Biochemist: The target is a DUF736 domain-containing protein from Alphaproteobacteria: MANALGYVRETATGFEGNLAMINLAAPIQIERNAEKMVDAQPDYRIFAGEIRTEIGGGWIVKAKSSGREYVSLTLADPNIGPRKVYANLAPVKGKKGRHVILWNPKD

The starting antibody Fv is: VH: EVQLVESGGVVVQPGGSLRLSCAASGFTVSNNFMSWVRQAPGKGLEWVSLIVNGTNLTYYADSVKGRFTISRDNSKNSLYLQMSSLRAEDTALYYCASSRAEDDGFFPLGMDVWGKGTTVTVSS VL: DIQMTQSPSSLSASVGDRVTITCQASQVIFHYLNWYQQKPGKAPKLLIYDSDNLQTGVPSRFSGSGSGTDFTFTISSLQPEDIATYYCQQASFSSATFGPGTKVDIK

In silico complex, binder last:
């Protein structure tokens, strides 16, 4: 199945949890971007680690087939690797507010 | 049968050090959120520390930060609490507890497995 | 750390009475709150997780509700075996703070 990069739960301001990658384990916060002014800016800002390093952004995307909204993530940081990592927040069935960060190897 | 057994609680002088152990059976420590929770005589429950499922991420209550270290030894299926700079207010029964959710254990659900505790007394 | 409060600190009620205990968090914790029962000389026992989910094997007279910062625990009909101290506990990826407890006695 899809590869999980981490696990998060919904909060009042976004999502919080942990990255649990083979070479990176760190706290992660996916915070709603209250300063968004244009569509190109992310809907969420992503922070990781104790010092809250900004490592990426999230966008609310509408699935073509179902019309359902989901959150698409882009992680771009030297500590993750030389290439951007794409992922989606997928809700965990039967666990209200809980999401898996699912790796999306193709965009 | 799922079980947690704490050991290592003794009487120790203020400023001293002590290591508590918690042996798990019937489940794998590294697959679960593991916590230490303490209870001073006649007082309520106080969360002390946790270690995150499948990682070496550790977190501490403000009252013990910098003095206590939680760790896990997967080869021995055991959890540890290294305590230093002990104070009288650290006197308590120390429980080892696990969040063994009915699912995969990746989320911090309720602590459904507890040991019987081991008593630490900080007294001169 | 998130601070938790409980009210009342103690209560006495008759067998068959409806008992209500409240718990308040110092910041929004969504619905990530658990309730425990502790009898003298015993380890705590999980009763309710995620605010309103009854743990397997727990009698249906126990229930919980609430979200955000305010939570309620109810015993619909107090039984003699319910004499205990009850604790709320917030659950996060980084902490597991308990409330101060509510002691329940029979008159």
């Amino acid at each position: 199945m899809a590869n999980a990069l981490g696990y998060v739960r919904e909060t009042a301001t976004g999502f919080e949890g942990n990255l649990a990658m083979i070479n990176l384990a760190a706290p992660i916060q996916i915070e709603r971007n209250a300063e968004k002014m244009v569509d190109a800016q992310p809907d969420y800002r992503i922070f990781a680690g104790e010092i809250r390093t900004e490592i990426g952004g999230g966008w609310i995307v509408k699935a073509k087939s179902s019309g359902r909204e989901y959150v698409s993530l882009t992680l771009a940081d030297p500590n993750i690797g030389p290439r951007k990592v794409y992922a989606n927040l997928a809700p965990v069935k039967g666990k209200k507010g809980r999401h898996v960060i699912l790796w999306n190897p193709k965009d | 049968e799922v079980q947690l057994v704490e050991s290592g609680g003794v009487v120790v002088q203020p400023g001293g050090s002590l290591r508590l152990s918690c042996a798990a059976s019937g489940f794998t420590v590294s697959n679960n959120f593991m916590s230490w929770v303490r209870q001073a005589p006649g007082k309520g429950l106080e969360w002390v520390s946790l270690i995150v499922n499948g990682t070496n991420l550790t977190y501490y209550a403000d009252s013990v930060k910098g003095r206590f270290t939680i760790s896990r030894d997967n080869s021995k299926n055991s959890l540890y609490l290294q305590m230093s700079s002990l104070r009288a207010e650290d006197t308590a029964l120390y429980y080892c507890a696990s969040s063994r959710a009915e699912d995969d254990g990746f989320f911090p659900l309720g602590m459904d497995v507890w040991g019987k505790g081991t008593t630490v007394t900080v007294s001169s | 750390d998130i601070q938790m409060t409980q009210s009342p600190s103690s209560l006495s009620a008759s067998v068959g009475d409806r008992v209500t205990i409240t718990c308040q968090a110092s910041q929004v914790i969504f619905h990530y709150l658990n309730w425990y029962q502790q009898k003298p000389g015993k380890a705590p026992k999980l009763l309710i997780y995620d605010s309103d989910n009854l743990q397997t094997g727990v009698p249906s007279r126990f229930s919980g509700s609430g979200s955000g910062t305010d939570f309620t625990f109810t015993i619909s009909s107090l039984q003699p075996e319910d004499i205990a101290t009850y604790y709320c506990q917030q659950a996060s990826f980084s902490s597991a703070t308990f409330g101060p407890g509510t002691k329940v006695d029979i008159k």

Structural biologist: All structures and binding effects here are inferred by computation, not observed.

Biochemist: Numbering sequentially along the heavy (H:) and light (L:) chains, with target residues unprefixed, what does tyrosine in place of H:Phe107 do?

Structural biologist: The predicted effect is neutral, so the start remains the reference. This CDR-H3 ring keeps Tyr7 and Arg98, loses Val92 and gains a hydrogen bond to the His99 backbone, while H:Leu109 settles against Arg98. Gains and losses may cancel.

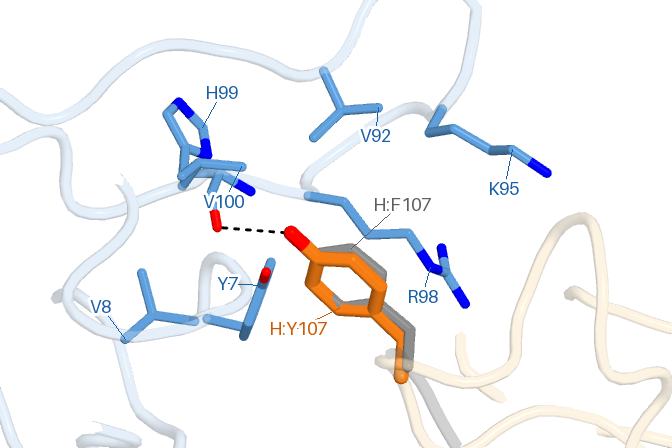
Tyrosine in place of H:Phe107 near Tyr7, Arg98 and His99, with the old side chain gray, the new one orange and target residues blue. Dashes in these pictures mark polar contacts in a single prediction; the text counts only contacts that most of the models share.

Biochemist: And methionine in place of H:Leu57?

Structural biologist: The predicted effect is negative. This CDR-H2 leucine lies against Asn18, Ala25, Ala26 and Pro27, a mostly nonpolar patch that may suit its compact, branched shape. The candidate cannot be placed reliably, so its contacts are unknown.

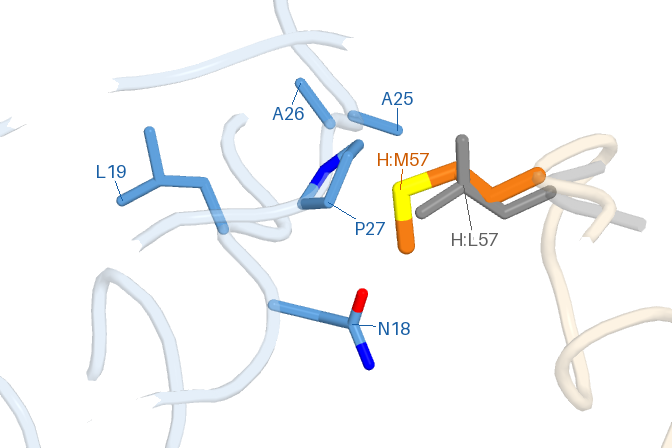
Methionine in place of H:Leu57, near Asn18, Ala25 and Pro27.

Biochemist: What about glutamine in place of L:Tyr32?

Structural biologist: That has a strongly negative predicted effect, and the pose becomes uncertain. The CDR-L1 tyrosine rests against Arg9 and Arg98 and hydrogen-bonds to the Glu10 backbone. Glutamine can hydrogen-bond, but lacks the aromatic face that arginines often favor.

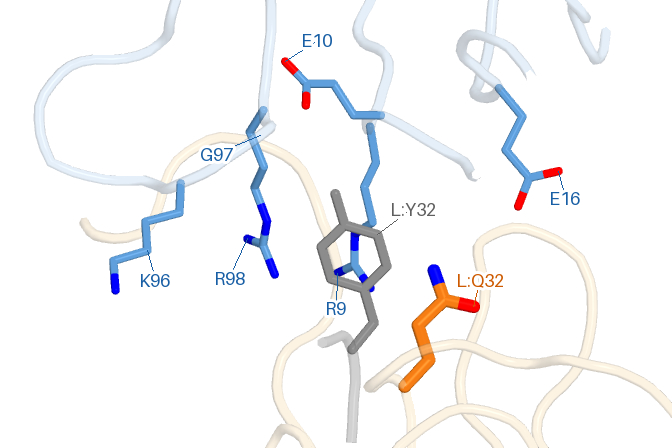
Glutamine in place of L:Tyr32, near Arg9, Glu10 and Arg98.

Biochemist: Tyrosine in place of L:Phe30?

Structural biologist: The prediction is strongly negative. This CDR-L1 phenylalanine leans on the target loop at Glu10 and Thr11. With no dependable pose, the contacts don't explain why a hydroxyl costs so much.

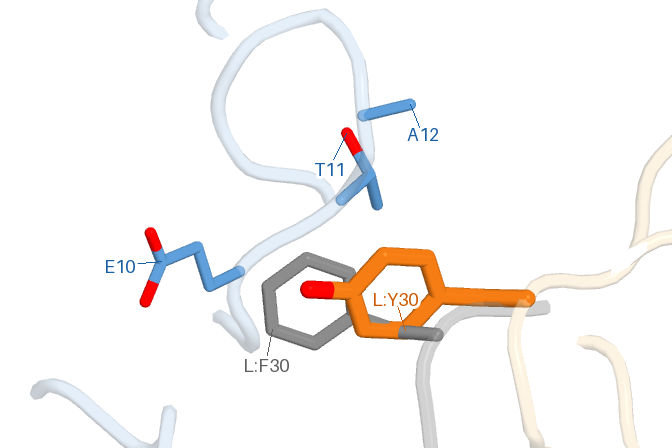
Tyrosine in place of L:Phe30, near Glu10 and Thr11.

Biochemist: Suppose we combine glutamate in place of H:Asp103, tyrosine in place of H:Phe107 and glutamate in place of L:Asp50.

Structural biologist: Together they have a large negative predicted effect, leaving the placement unresolved. H:Asp103 in CDR-H3 forms a salt bridge with Lys95, as L:Asp50 in CDR-L2 does with Arg98. Since the tyrosine alone is neutral, the longer acids may fit poorly, but neither is isolated.

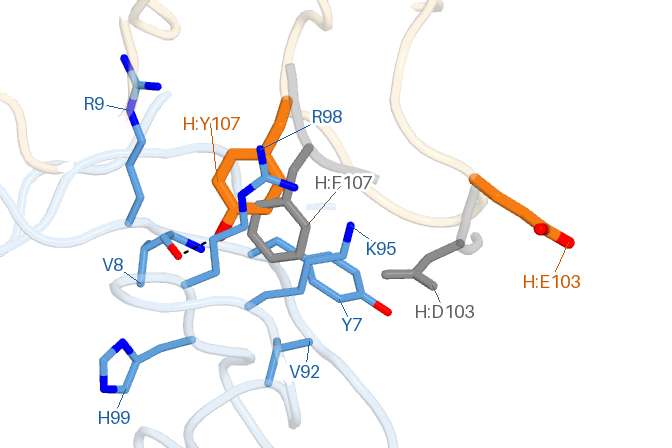
Tyrosine in place of H:Phe107 and glutamate in place of H:Asp103, near Tyr7, Lys95 and Arg98.

Biochemist: How about aspartate in place of H:Phe107, lysine in place of L:Phe30 and tryptophan in place of L:Ser92?

Structural biologist: The predicted effect is strongly negative, without a trustworthy pose. The candidate removes the rings facing Tyr7 and Glu10, and adds bulk where a CDR-L3 serine grazes Arg9 and Glu16. These results cannot apportion the blame.

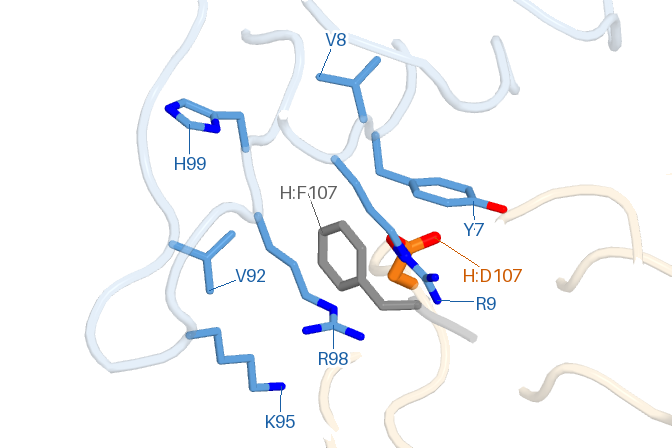
Aspartate in place of H:Phe107, near Tyr7, Val92 and Arg98.

Biochemist: Alanine in place of H:Val52?

Structural biologist: A large negative effect is predicted, and the pose is unclear. The valine only brushes Asn18, which hardly explains it. Perhaps it supports the shape of CDR-H2.

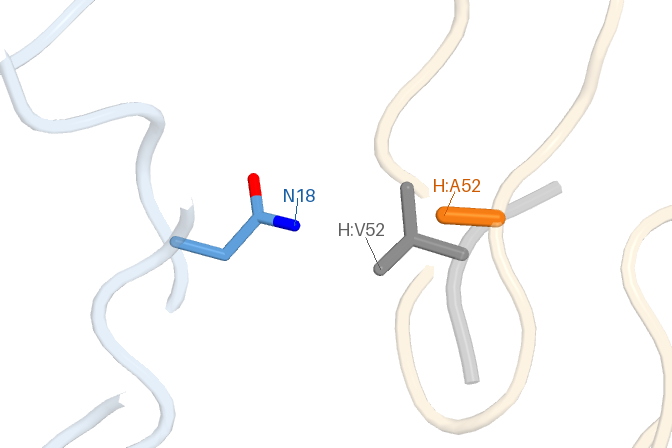
Alanine in place of H:Val52, near Asn18.

Biochemist: And leucine in place of L:Phe93?

Structural biologist: The prediction turns sharply negative, with no reliable placement. This CDR-L3 ring covers Val8, Arg9, Gly17 and Asn18. Leucine is also hydrophobic, but may cover that surface less well than a flat ring.

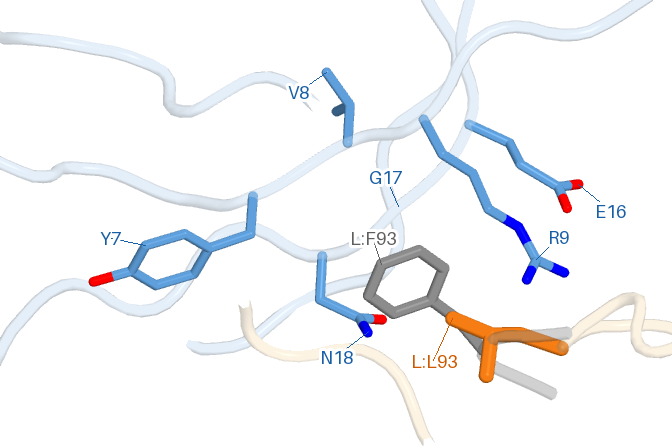
Leucine in place of L:Phe93, near Val8, Arg9, Gly17 and Asn18.

Biochemist: What does methionine in place of L:Val28 do?

Structural biologist: Its predicted effect is neutral. Either side chain merely skims Ala12 from CDR-L1, so the extra length apparently finds nothing to grip.

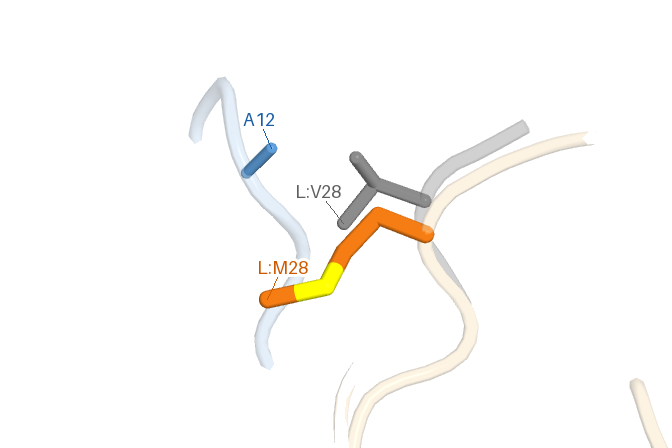
Methionine in place of L:Val28, near Ala12.

Biochemist: Glutamate in place of L:Tyr32?

Structural biologist: The predicted effect is strongly negative, and the pose is in doubt. An acid might seem suited to Arg9 and Arg98, but glutamate fares like glutamine, suggesting that tyrosine's ring and its hydrogen bond to Glu10 matter more than charge.

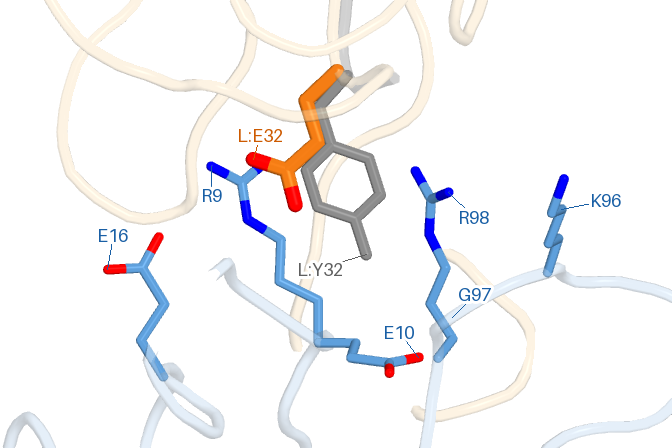
Glutamate in place of L:Tyr32, overlaid on the earlier design's pose near Arg9, Glu10 and Arg98.

Biochemist: Consider arginine in place of L:Phe30, proline in place of L:Tyr32 and lysine in place of L:Ser94.

Structural biologist: That gives a large negative predicted effect and no credible pose. Both CDR-L1 rings around Glu10 disappear, while the CDR-L3 serine has no stable contact to lose. Losing the tyrosine could suffice, though the mutations aren't separated.

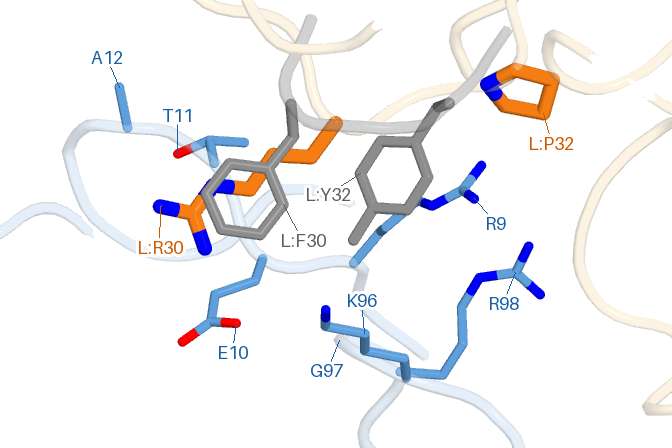
Arginine in place of L:Phe30 and proline in place of L:Tyr32, near Arg9, Glu10 and Thr11.

Biochemist: Tryptophan in place of L:His31?

Structural biologist: It is strongly negative in the predictions, and the placement is unsettled. This CDR-L1 histidine lies against Lys96 and hydrogen-bonds to its backbone. A bulkier ring may be unable to keep that geometry.

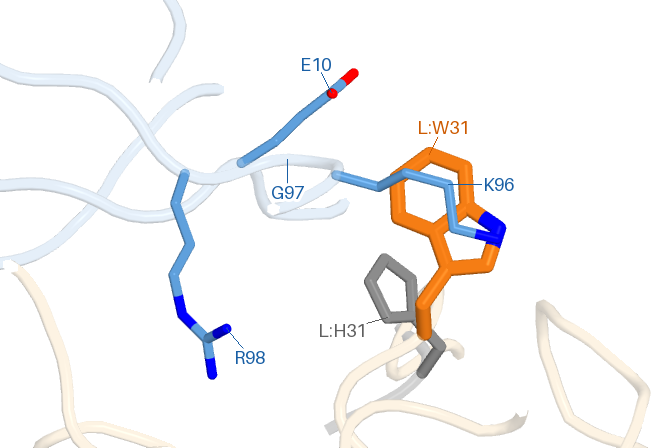
Tryptophan in place of L:His31, near Lys96.

Biochemist: What about methionine in place of H:Leu109?

Structural biologist: The predicted effect is positive, and this candidate becomes the reference. Leucine in CDR-H3 only just reaches Arg98, whereas methionine rests against it. The longer, flexible side chain plausibly fits better along the arginine.

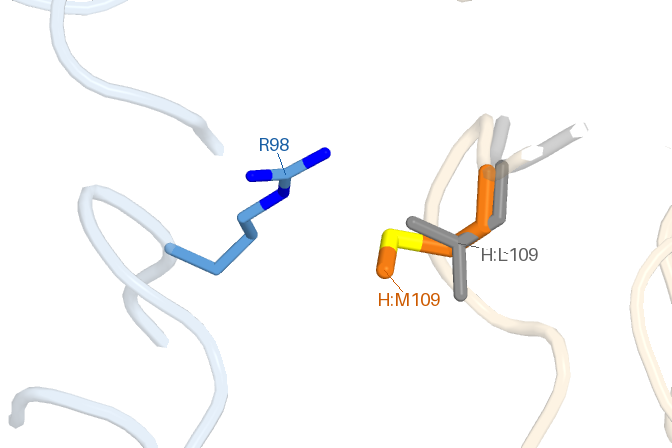
Methionine in place of H:Leu109, near Arg98.

Biochemist: On that reference, lysine in place of L:Phe30?

Structural biologist: The prediction is positive, so the lysine is carried forward. Phenylalanine here contacts Glu10, Thr11 and Ala12. Lysine gives up Ala12 but adds a salt bridge with Glu10, a likely source of the gain. Elsewhere, H:Tyr59 hydrogen-bonds to Asn18 and L:Val28 meets Ala12. The earlier combination containing this lysine evidently hid its value, although the background also differs.

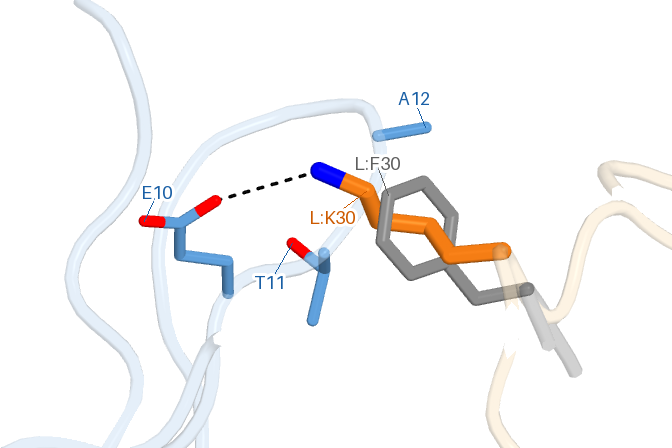
Lysine in place of L:Phe30, near Glu10, Thr11 and Ala12.

Biochemist: Glutamate in place of L:Ser92?

Structural biologist: A strongly negative effect is predicted, with an unreliable pose. Serine sits lightly against Arg9 and Glu16. Glutamate may crowd that spot or be repelled by Glu16.

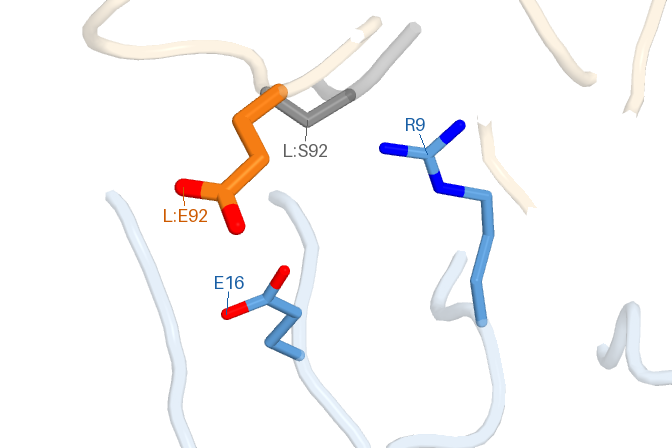
Glutamate in place of L:Ser92, near Arg9 and Glu16.

Biochemist: Take tyrosine in place of H:Phe33, aspartate in place of H:Ser99 and glycine in place of L:Ala91.

Structural biologist: Their joint predicted effect is positive, and all three enter the reference. The CDR-H1 tyrosine newly brushes Asn18, the CDR-H3 aspartate makes no lasting contact, and the CDR-L3 glycine keeps alanine's backbone hydrogen bond to Arg9. H:Met109 gains Lys95, while L:Val28 loses its hold on Ala12. These modest shifts don't clearly explain the gain, and no single mutation can be credited.

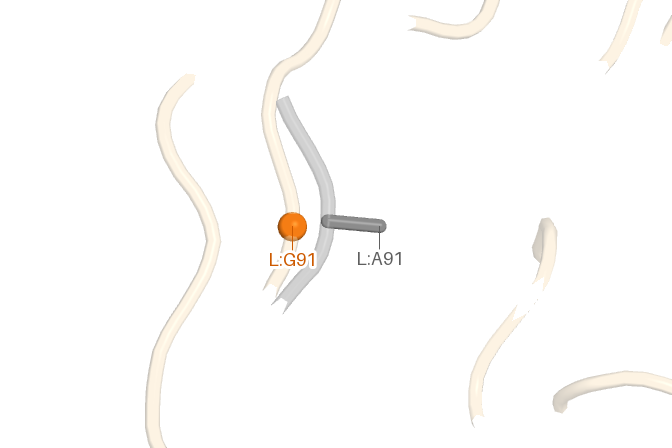
Glycine in place of L:Ala91, with no target residue close enough to be drawn.

Biochemist: How about phenylalanine in place of H:Leu57, phenylalanine in place of H:Tyr59 and leucine in place of L:Phe93?

Structural biologist: The predicted effect is negative. Both CDR-H2 positions lose Asn18, with H:Phe59 lacking the hydroxyl for the hydrogen bond. L:Leu93 keeps Arg9 and Gly17 but trades Tyr7 and Val8 for Glu16. H:Phe107 also loses His99, and a new backbone hydrogen bond from H:Pro108 to Arg98 apparently cannot compensate. Any of these mutations could contribute.

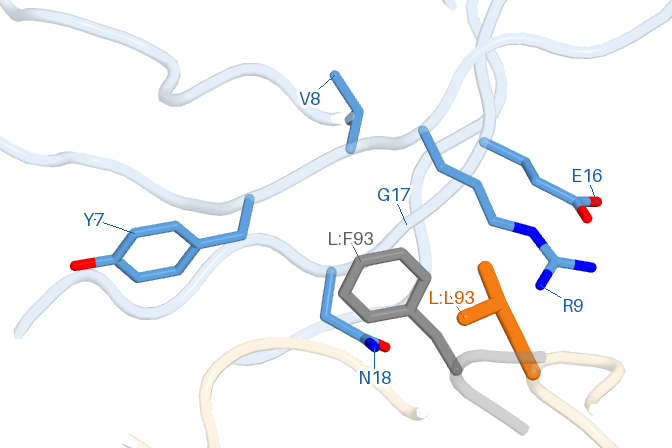
Leucine in place of L:Phe93, near Tyr7, Val8, Arg9 and Glu16.

Biochemist: And threonine in place of H:Asp103?

Structural biologist: The predicted effect is neutral, so the reference stands. The salt bridge with Lys95 disappears, perhaps cheaply because H:Asp104 also pairs with that lysine.

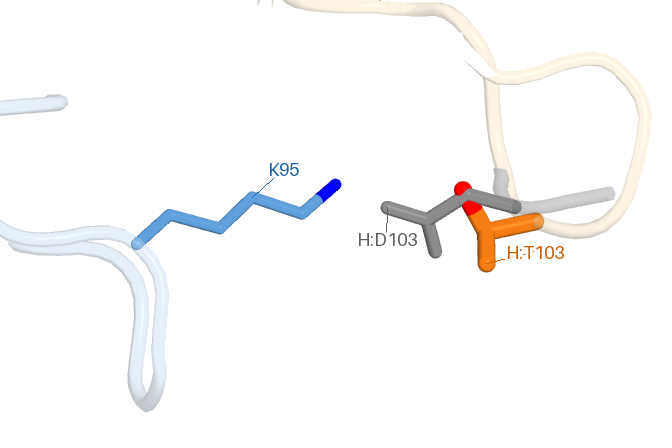
Threonine in place of H:Asp103, near Lys95.

Biochemist: Which design comes out best overall?

Structural biologist: The one carrying H:Tyr33, H:Asp99, H:Met109, L:Lys30 and L:Gly91. Its predicted improvement over the start is large, and its interface is confidently modelled: VH: EVQLVESGGVVVQPGGSLRLSCAASGFTVSNNYMSWVRQAPGKGLEWVSLIVNGTNLTYYADSVKGRFTISRDNSKNSLYLQMSSLRAEDTALYYCASDRAEDDGFFPMGMDVWGKGTTVTVSS VL: DIQMTQSPSSLSASVGDRVTITCQASQVIKHYLNWYQQKPGKAPKLLIYDSDNLQTGVPSRFSGSGSGTDFTFTISSLQPEDIATYYCQQGSFSSATFGPGTKVDIK

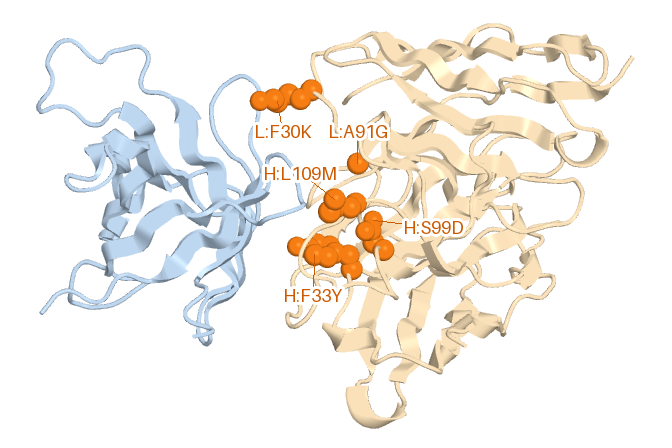
The final complex, with the target pale blue, the binder pale orange and side chains that differ from the start as orange spheres.

Biochemist: What does this target want from a binder?

Structural biologist: The predictions favor aromatic rings along the target's Tyr7 to Arg9 strand: L:Tyr32 against Arg9 and Arg98, L:Phe93 over Val8 and Arg9, and H:Phe106 and H:Phe107 against Tyr7, with tyrosine tolerated at H:107. They also favor L:Lys30 opposite Glu10, H:Met109 along Arg98, L:His31 at Lys96 and H:Leu57 on the Ala25 to Pro27 patch. Aspartates meet Lys95 and Arg98, though H:Asp103 appears dispensable.

The predictions argue against removing the ring at L:32 or L:93, shrinking H:Val52, or putting methionine at H:57, tyrosine at L:30, tryptophan at L:31 or glutamate at L:92. Even chemically conservative mutations can be costly here.